# Reading a nanobody interface on a DUF951 protein

A histidine flanked by two prolines sits in a loop of the target, a DUF951 domain-containing protein from Bacillota. That loop and the neighboring strands form the site for a designed nanobody (VHH), the binder.

Target sequence: MYELNQIVRLKKPHPCGGKDWEIVRVGEDIKLRCLTCGRFVNLTRDELKKQARPAGNAEEKKANEESGKKV

Starting binder: QVQLQESGGGLVQAGGSLRLSCAASGRSVSDLDIGWFRQAPGTEREFVAAILGSSGSTYYADSVKGRFTISIDKAKNTVYLQMNSLKPEDTAVYYCAAGDPLRTTGYEVYWGQGTQVTVSS

The predicted pose of the binder on its target:
Amino acid sequence: MYELNQIVRLKKPHPCGGKDWEIVRVGEDIKLRCLTCGRFVNLTRDELKKQARPAGNAEEKKANEESGKKV
Amino acid sequence: QVQLQESGGGLVQAGGSLRLSCAASGRSVSDLDIGWFRQAPGTEREFVAAILGSSGSTYYADSVKGRFTISIDKAKNTVYLQMNSLKPEDTAVYYCAAGDPLRTTGYEVYWGQGTQVTVSS
Repeated sequence: MYELNQIVRLKKPHPCGGKDWEIVRVGEDIKLRCLTCGRFVNLTRDELKKQARPAGNAEEKKANEESGKKV
Repeated sequence: QVQLQESGGGLVQAGGSLRLSCAASGRSVSDLDIGWFRQAPGTEREFVAAILGSSGSTYYADSVKGRFTISIDKAKNTVYLQMNSLKPEDTAVYYCAAGDPLRTTGYEVYWGQGTQVTVSS
């Protein structure tokens, strides 16, 4: 399930070098904004499912900070 | 739809300079976002520099700031990466990549085949 303002990391890099994208519209397609350069892309939900990296959400970052960083 | 060809790689001594070229066909580089990435053996491909075609905005990895400059030659439909003050750690295969900001659906990145840069100490 994708939510507005959720941060996702994509497998394909953006040519600007950015890795993190903010969900800015949730509809039939998902609109994302690159946090580095501000470019927008639109992905189908299937495409986003294929492209998103498993470890790219705020919940993972919070857990790592609370328990200390371990690989 | 977009084809990229890198050139200009080679062997150079530390402190030297090279200029890489990324020649595009199928689309104008002014309508694309063009980036350079590099990959040394046993490492992930890492970002080097980028230029957004419509705005001209440039981005650089911290490791290359002040040494590398990216630019566009619209007449030749080519993006250049000027690499100065080269270090052995700059040794890698350099790839150019293009994204189409006008694409309405999907997300595609077009890659060239790469050009080897080797910096000897």

All structures and changes in binding here come from computation, not experiment. Residues are numbered sequentially along each chain, not by an antibody scheme. Every swap is in the binder, and each variant is built from and compared with the incumbent, the best design so far.

## 1. What does Pro101Glu + Glu108Tyr do?

In CDR3, Pro101 rests against target Arg39, and Glu108 forms a salt bridge with target Lys12. The pair is predicted to be deleterious and is dropped. No reliable binding mode emerges. Losing the proline's rigidity or the charge pair could be responsible, but the two cannot be separated.

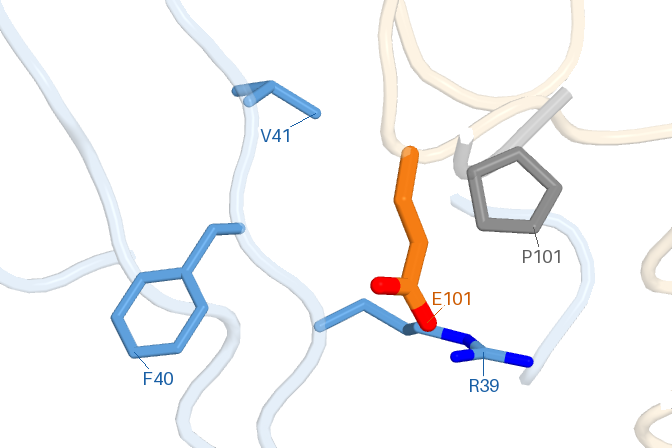
Pro101Glu laid onto the earlier pose, with the old side chain gray, the new one orange, and target Arg39, Phe40 and Val41 blue. The close-ups each come from a single predicted structure, whose polar contacts are dashed; only those that persist from model to model count as bonds in the text.

## 2. How does Thr105Arg fare?

Thr105 in CDR3 only grazes target Asn42. The swap is predicted to be neutral, so the incumbent stays. Arginine likewise just brushes Asn42, apparently finding no partner for its charge, while binder Trp111 loses contact with target Pro13.

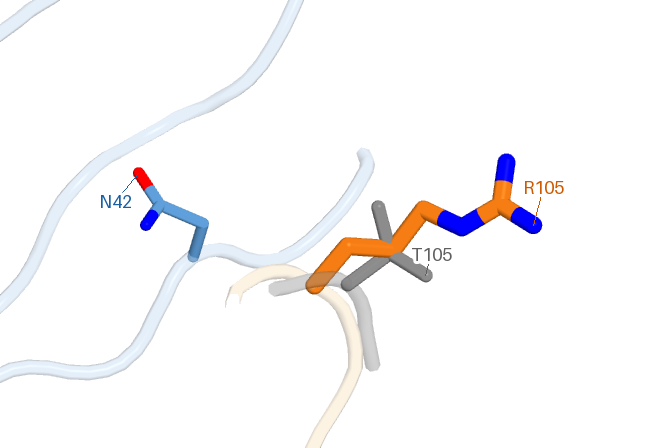
Thr105Arg beside target Asn42.

## 3. What follows from Tyr107Arg?

Tyr107 in CDR3 nestles among target Leu10, Lys12, His14, Trp21, Val41 and Leu43. Its backbone hydrogen-bonds to target Lys12, and its hydroxyl to the target backbone at Pro13 and His14. The predicted effect is negative, and the swap is dropped. The variant cannot be placed with confidence; a flexible, charged side chain probably suits this largely nonpolar pocket less than a ring does.

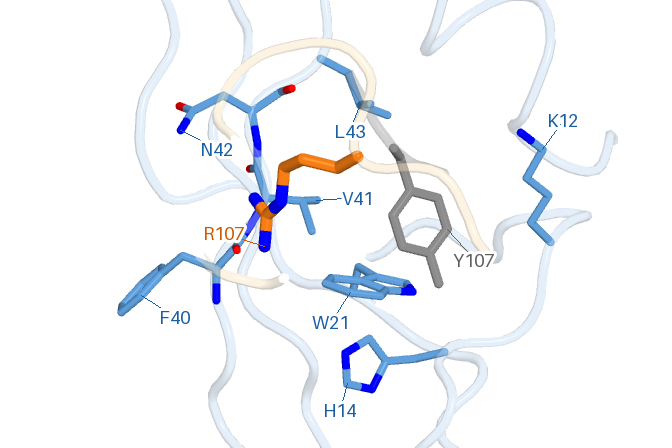
Tyr107Arg laid onto the earlier pose, among target Lys12, His14, Trp21 and Val41.

## 4. What about Tyr107Phe?

This swap keeps the ring in that pocket but removes the hydroxyl that bonds to target Pro13 and His14. It is predicted to be beneficial and gives a new incumbent. Phe107 contacts target Leu10, Lys12, Pro13, His14 and Trp21 and keeps the backbone bond to Lys12, while binder Thr104 gains a backbone bond with target Asn42. In this background, the hydroxyl's bonds may not repay the cost of taking it out of water.

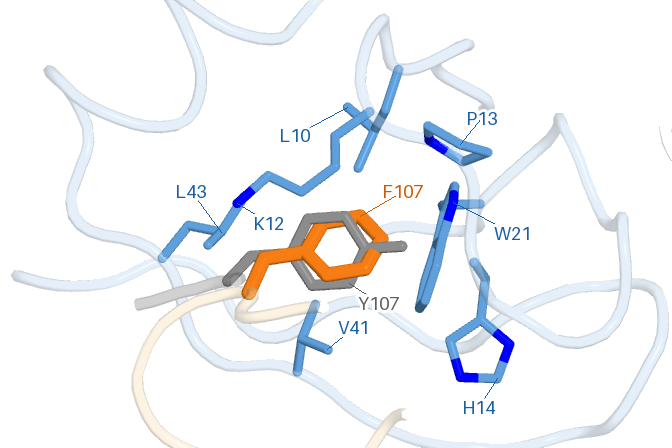
Tyr107Phe among target Leu10, Lys12, Pro13, His14 and Trp21.

## 5. What happens with Thr104Leu?

Thr104 in CDR3 pairs backbone to backbone with target Asn42. Leucine is predicted to destabilize the complex strongly and is not kept. No dependable pose results. Although the bond uses main-chain atoms, the small, beta-branched threonine may help the loop adopt the shape it requires.

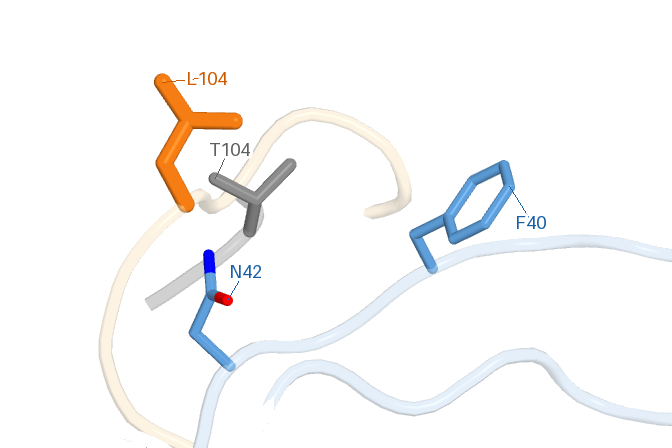
Thr104Leu near target Phe40 and Asn42.

## 6. How does Ile34Thr affect the complex?

Ile34 in CDR1 makes only glancing contact with target Pro15. The predicted effect is negative, so isoleucine stays. Threonine touches Pro15 just as lightly, but binder Phe107 loses contact with target Leu10, and binder Val109 with target Lys12. Isoleucine may support the nanobody's core and, through it, the placement of CDR3.

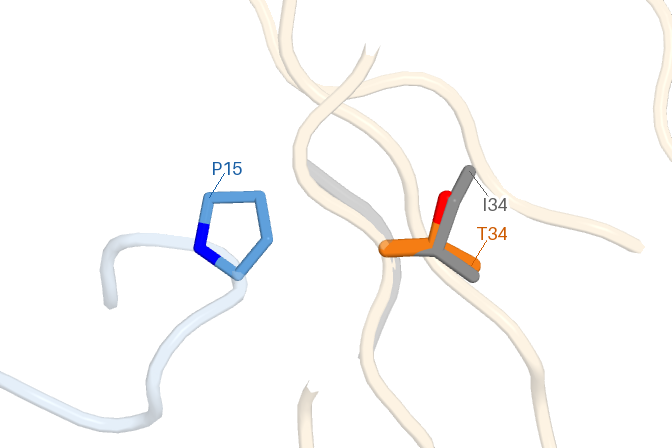
Ile34Thr near target Pro15, with the old binder laid onto the new pose.

## 7. What does Leu52Val change?

Leu52 in CDR2 lightly touches target Cys16, Cys37 and Arg39. Valine is predicted to be deleterious and is set aside. The binding mode becomes uncertain. Both residues are nonpolar, so leucine's longer reach or different branching probably matters.

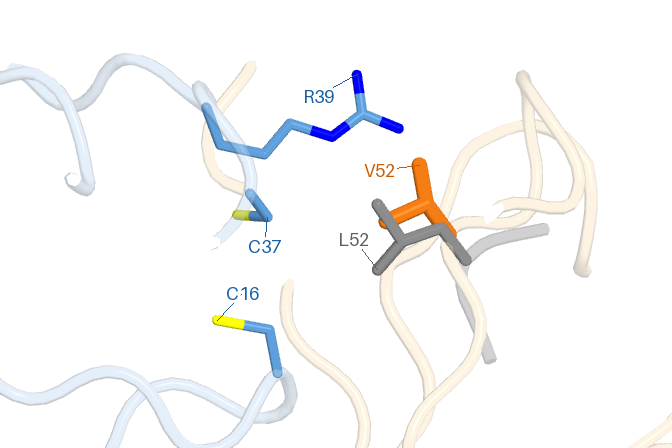
Leu52Val beside target Cys16, Cys37 and Arg39.

## 8. What comes of Gly99His?

Gly99 in CDR3 has no side chain and scarcely reaches target Pro15. The swap is predicted to stabilize the complex and joins Phe107 in the incumbent. His99 lies against target His14 and Pro15 and hydrogen-bonds to His14, which also gains a bond from binder Asp33. The ring seems to fill unused space while offering the target histidine a polar partner.

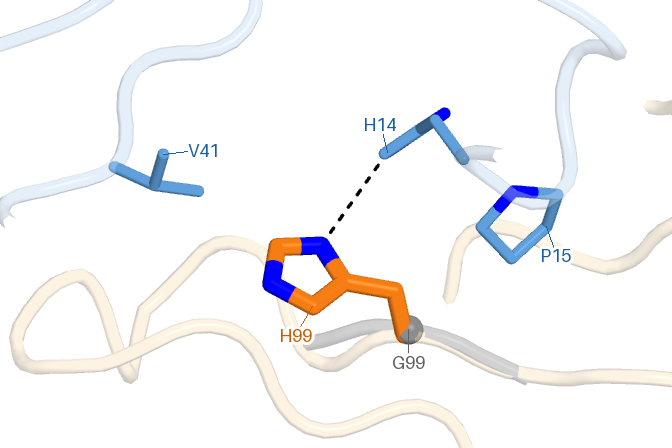
Gly99His near target His14, Pro15 and Val41, with the old binder laid onto the new pose.

## 9. How does Ser57Arg compare?

Ser57 in CDR2 has no consistent contact with the target. The predicted effect is positive, and Arg57 is carried forward. Arginine finds no lasting partner either, so the contacts do not explain the gain.

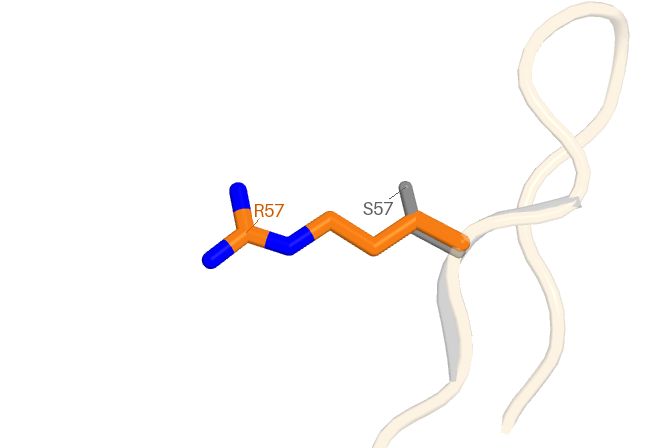
Ser57Arg, with no target residue close enough to draw.

## 10. What does Asp33Glu do?

Asp33 in CDR1 sits against target His14 and Arg39, with a hydrogen bond to the first and a salt bridge to the second. Glutamate is predicted to be strongly deleterious and is discarded. The variant has no well-defined pose. Since the charge is unchanged, the extra methylene probably puts the carboxylate out of register with its partners.

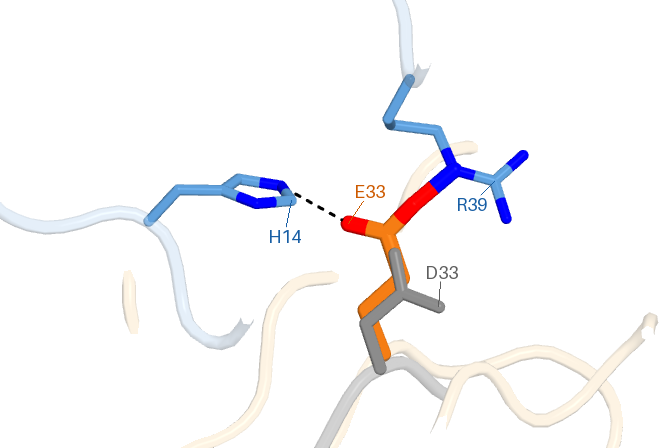
Asp33Glu beside target His14 and Arg39.

## 11. What happens with Gly35Ala + Gly53His?

Gly35 in CDR1 skims target Pro15, and the backbone of Gly53 in CDR2 hydrogen-bonds to target Arg39. Together the swaps are predicted to destabilize the complex greatly, and neither is kept. No trustworthy pose is found. Either new side chain could cause crowding or disfavor a backbone shape that glycine allows.

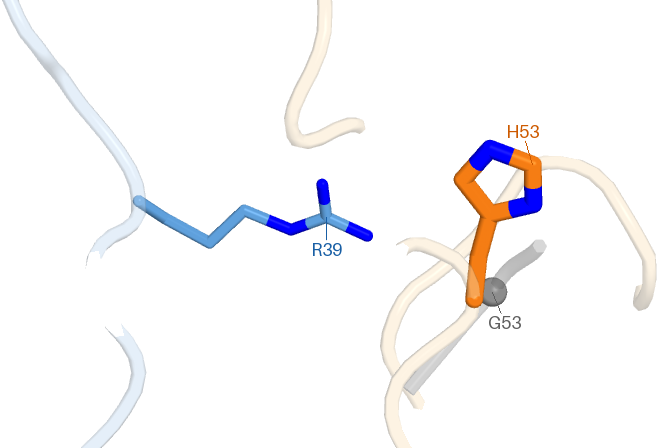
Gly53His laid onto the earlier pose, beside target Arg39.

## 12. How does Leu52Gln fare?

Leu52 now brushes target His14, Cys16, Cys37 and Arg39. The predicted effect is strongly negative, and the incumbent stands. Gln52 hydrogen-bonds to the backbone of target Cys37, and binder Ser54 gains a bond to target Arg39. However, the bonds from binder Asp33 to target His14 and from binder Gly53 to target Arg39 disappear. The polar amide appears to disturb a network worth more than the bonds it adds.

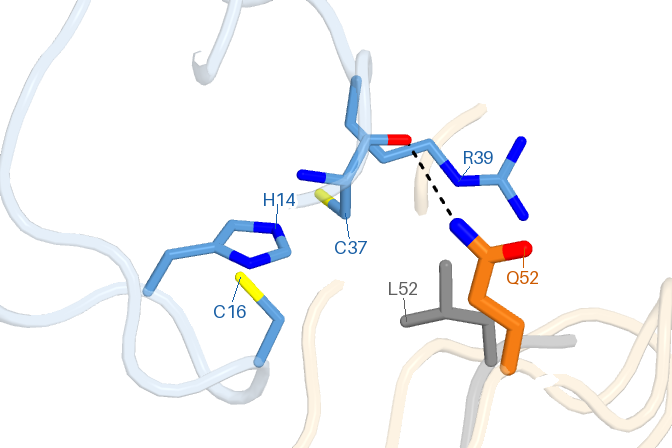
Leu52Gln among target His14, Cys16, Cys37 and Arg39.

## 13. What about Leu52Tyr?

The same leucine, with its light contacts to target His14, Cys16, Cys37 and Arg39, gives way to an aromatic ring. This is predicted to be highly deleterious, and leucine remains. The pose is unresolved, plausibly because the ring is too bulky. Taken with valine and glutamine, this suggests a need for leucine's shape as well as its nonpolar character.

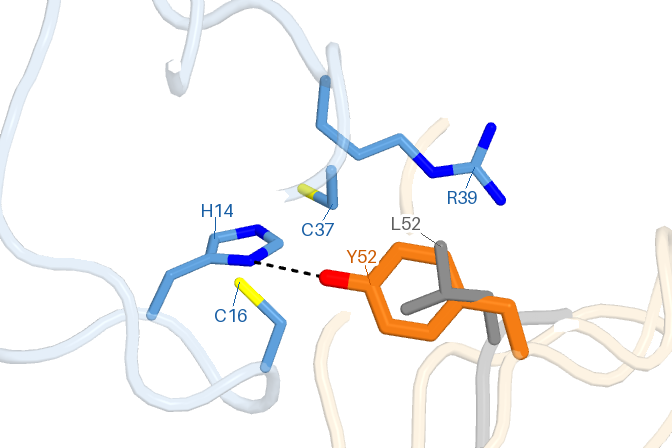
Leu52Tyr among target His14, Cys16, Cys37 and Arg39.

## 14. What follows from Phe107Tyr?

Phe107 contacts target Leu10, Lys12, Pro13, His14, Trp21 and Val41, with a backbone bond to Lys12. Restoring the hydroxyl is predicted to destabilize the complex strongly, so phenylalanine stays. Tyr107 regains its bonds to the target backbone at Pro13 and His14 and trades packing against Pro13 for target Leu43. Burying the hydroxyl may again carry a cost, though the contacts do not account for so large a loss.

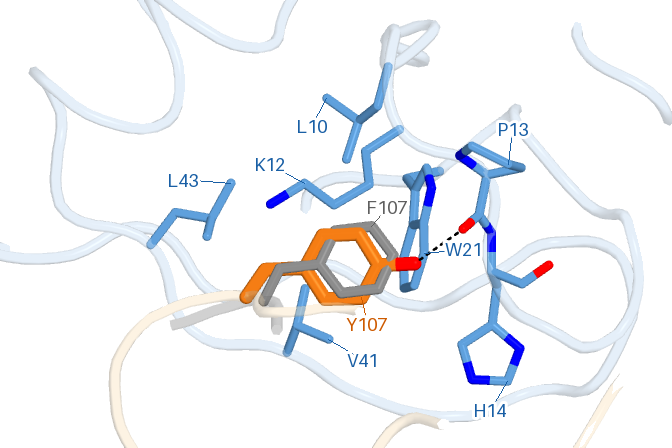
Phe107Tyr among target Lys12, Pro13, His14, Trp21 and Leu43.

## 15. What does Ala50Trp change?

Ala50 in CDR2 sets its methyl group against target Cys16. The swap has a large negative predicted effect and is dropped. No convincing arrangement of the complex emerges. There is probably too little room here for tryptophan's double ring.

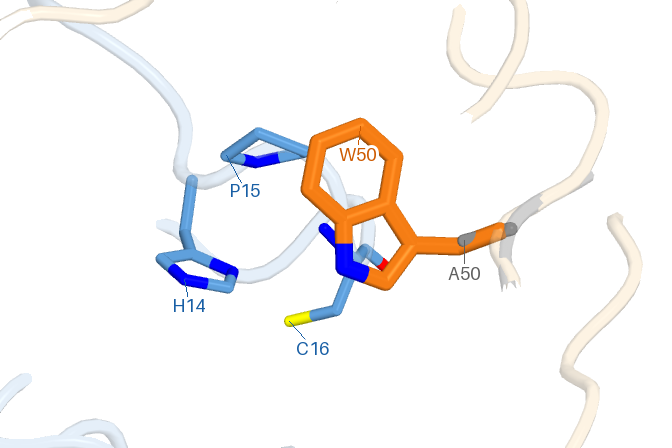
Ala50Trp laid onto the earlier pose, near target His14, Pro15 and Cys16.

## 16. What comes of Tyr59Leu + Thr105Arg?

Tyr59 in CDR2 lies against target Cys16, Thr36 and Cys37, while Thr105 grazes target Asn42. The pair is predicted to be beneficial, and both swaps enter the incumbent. Leu59 only skims Cys16 and Thr36, but Arg105 hydrogen-bonds to the backbone of Asn42 and forms a salt bridge with target Glu47. Binder Phe37 also gains contact with target Gly17.

The salt bridge may contribute, yet Thr105Arg alone is predicted to be neutral in the starting design, and Tyr59Leu is never tried alone. Neither swap can take the credit by itself.

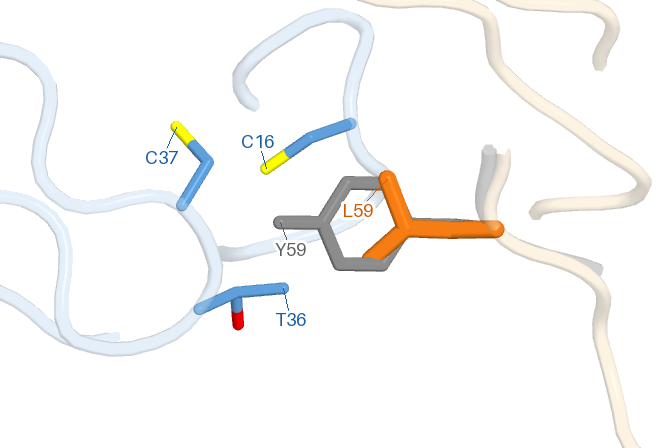
Tyr59Leu beside target Cys16, Thr36 and Cys37.

## 17. How does Phe107Tyr fare in this incumbent?

Phe107 still sits among target Leu10, Lys12, Pro13, His14, Trp21 and Val41. This time the swap is predicted to be neutral, and the incumbent is unchanged. Tyr107 hydrogen-bonds to the target backbone at Lys12 as well as Pro13 and His14, while binder Val109 loses contact with Lys12. The added bond may offset the hydroxyl's burial, so its cost seems to depend on the surrounding design.

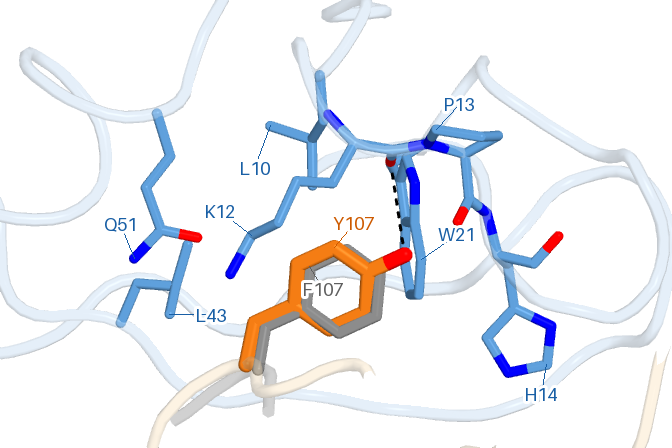
Phe107Tyr among target Lys12, Pro13, His14, Trp21 and Gln51.

## 18. What does Ala97Leu + Gly106Met do?

In CDR3, Ala97 touches target Pro15, and Gly106 pairs backbone to backbone with target Asn42. The predicted effect is negative, and neither swap is kept. Leu97 reaches target Pro13 as well as Pro15, but Met106 lacks the backbone bond.

Binder Asp33 gains contact with target Pro15, and binder Thr104 a bond to target Asn42. Meanwhile, binder Arg105, Leu52 and Val109 lose their links to target Glu47, Cys37 and Pro15, respectively. Added bulk may shift CDR3, though either swap could be the cause.

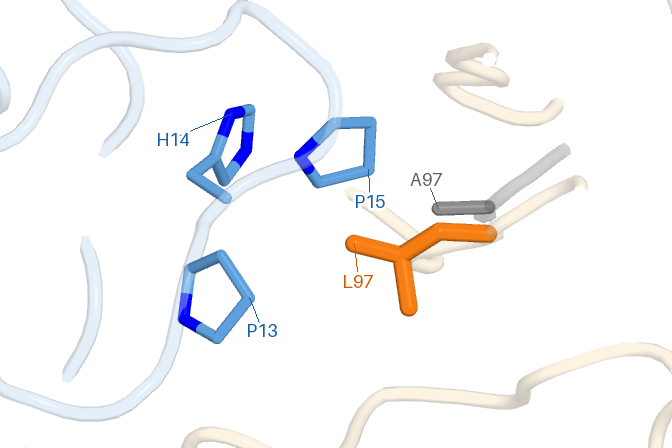
Ala97Leu near target Pro13, His14 and Pro15.

## Which design comes out best?

Variant 16 is the overall best, carrying Ser57Arg + Tyr59Leu + Gly99His + Thr105Arg + Tyr107Phe. It is predicted to bind far better than the starting design, and its interface is modelled with confidence.

Final binder: QVQLQESGGGLVQAGGSLRLSCAASGRSVSDLDIGWFRQAPGTEREFVAAILGSSGRTLYADSVKGRFTISIDKAKNTVYLQMNSLKPEDTAVYYCAAHDPLRTRGFEVYWGQGTQVTVSS

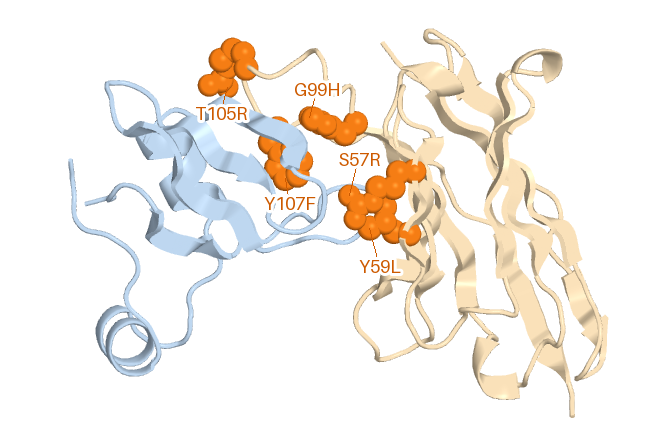
The whole final complex, with the target pale blue, the binder pale orange and side chains that differ from the start as orange spheres.

## What does this target want from a binder?

The predictions favor a binder that surrounds the target loop from Lys12 to Gly17. Binder position 107 wants an aromatic ring beside target Trp21, with phenylalanine matching or beating tyrosine. Target His14 is best served by a histidine at binder position 99 and a short acid at 33, which also pairs with target Arg39. Binder Phe37, Phe47, Ala50, Ala97 and Val109 supply nonpolar contacts along the loop.

On the neighboring strand, the predictions favor backbone bonds from binder Gly53 to target Arg39, and from binder Thr104 and Gly106 to target Asn42. Leucine is preferred at binder position 52, near target Cys37. Binder Arg105, reaching target Glu47, is favored together with Leu59, and binder Arg57 is favored without an evident contact.

The predictions argue against arginine at binder position 107, a longer acid at 33, threonine at 34, great bulk at 50, leucine at 104, and shorter, polar or aromatic residues at 52. They reward filling space at 99 but not the paired swaps that replace other interface glycines, and an added hydrogen bond does not reliably improve predicted binding.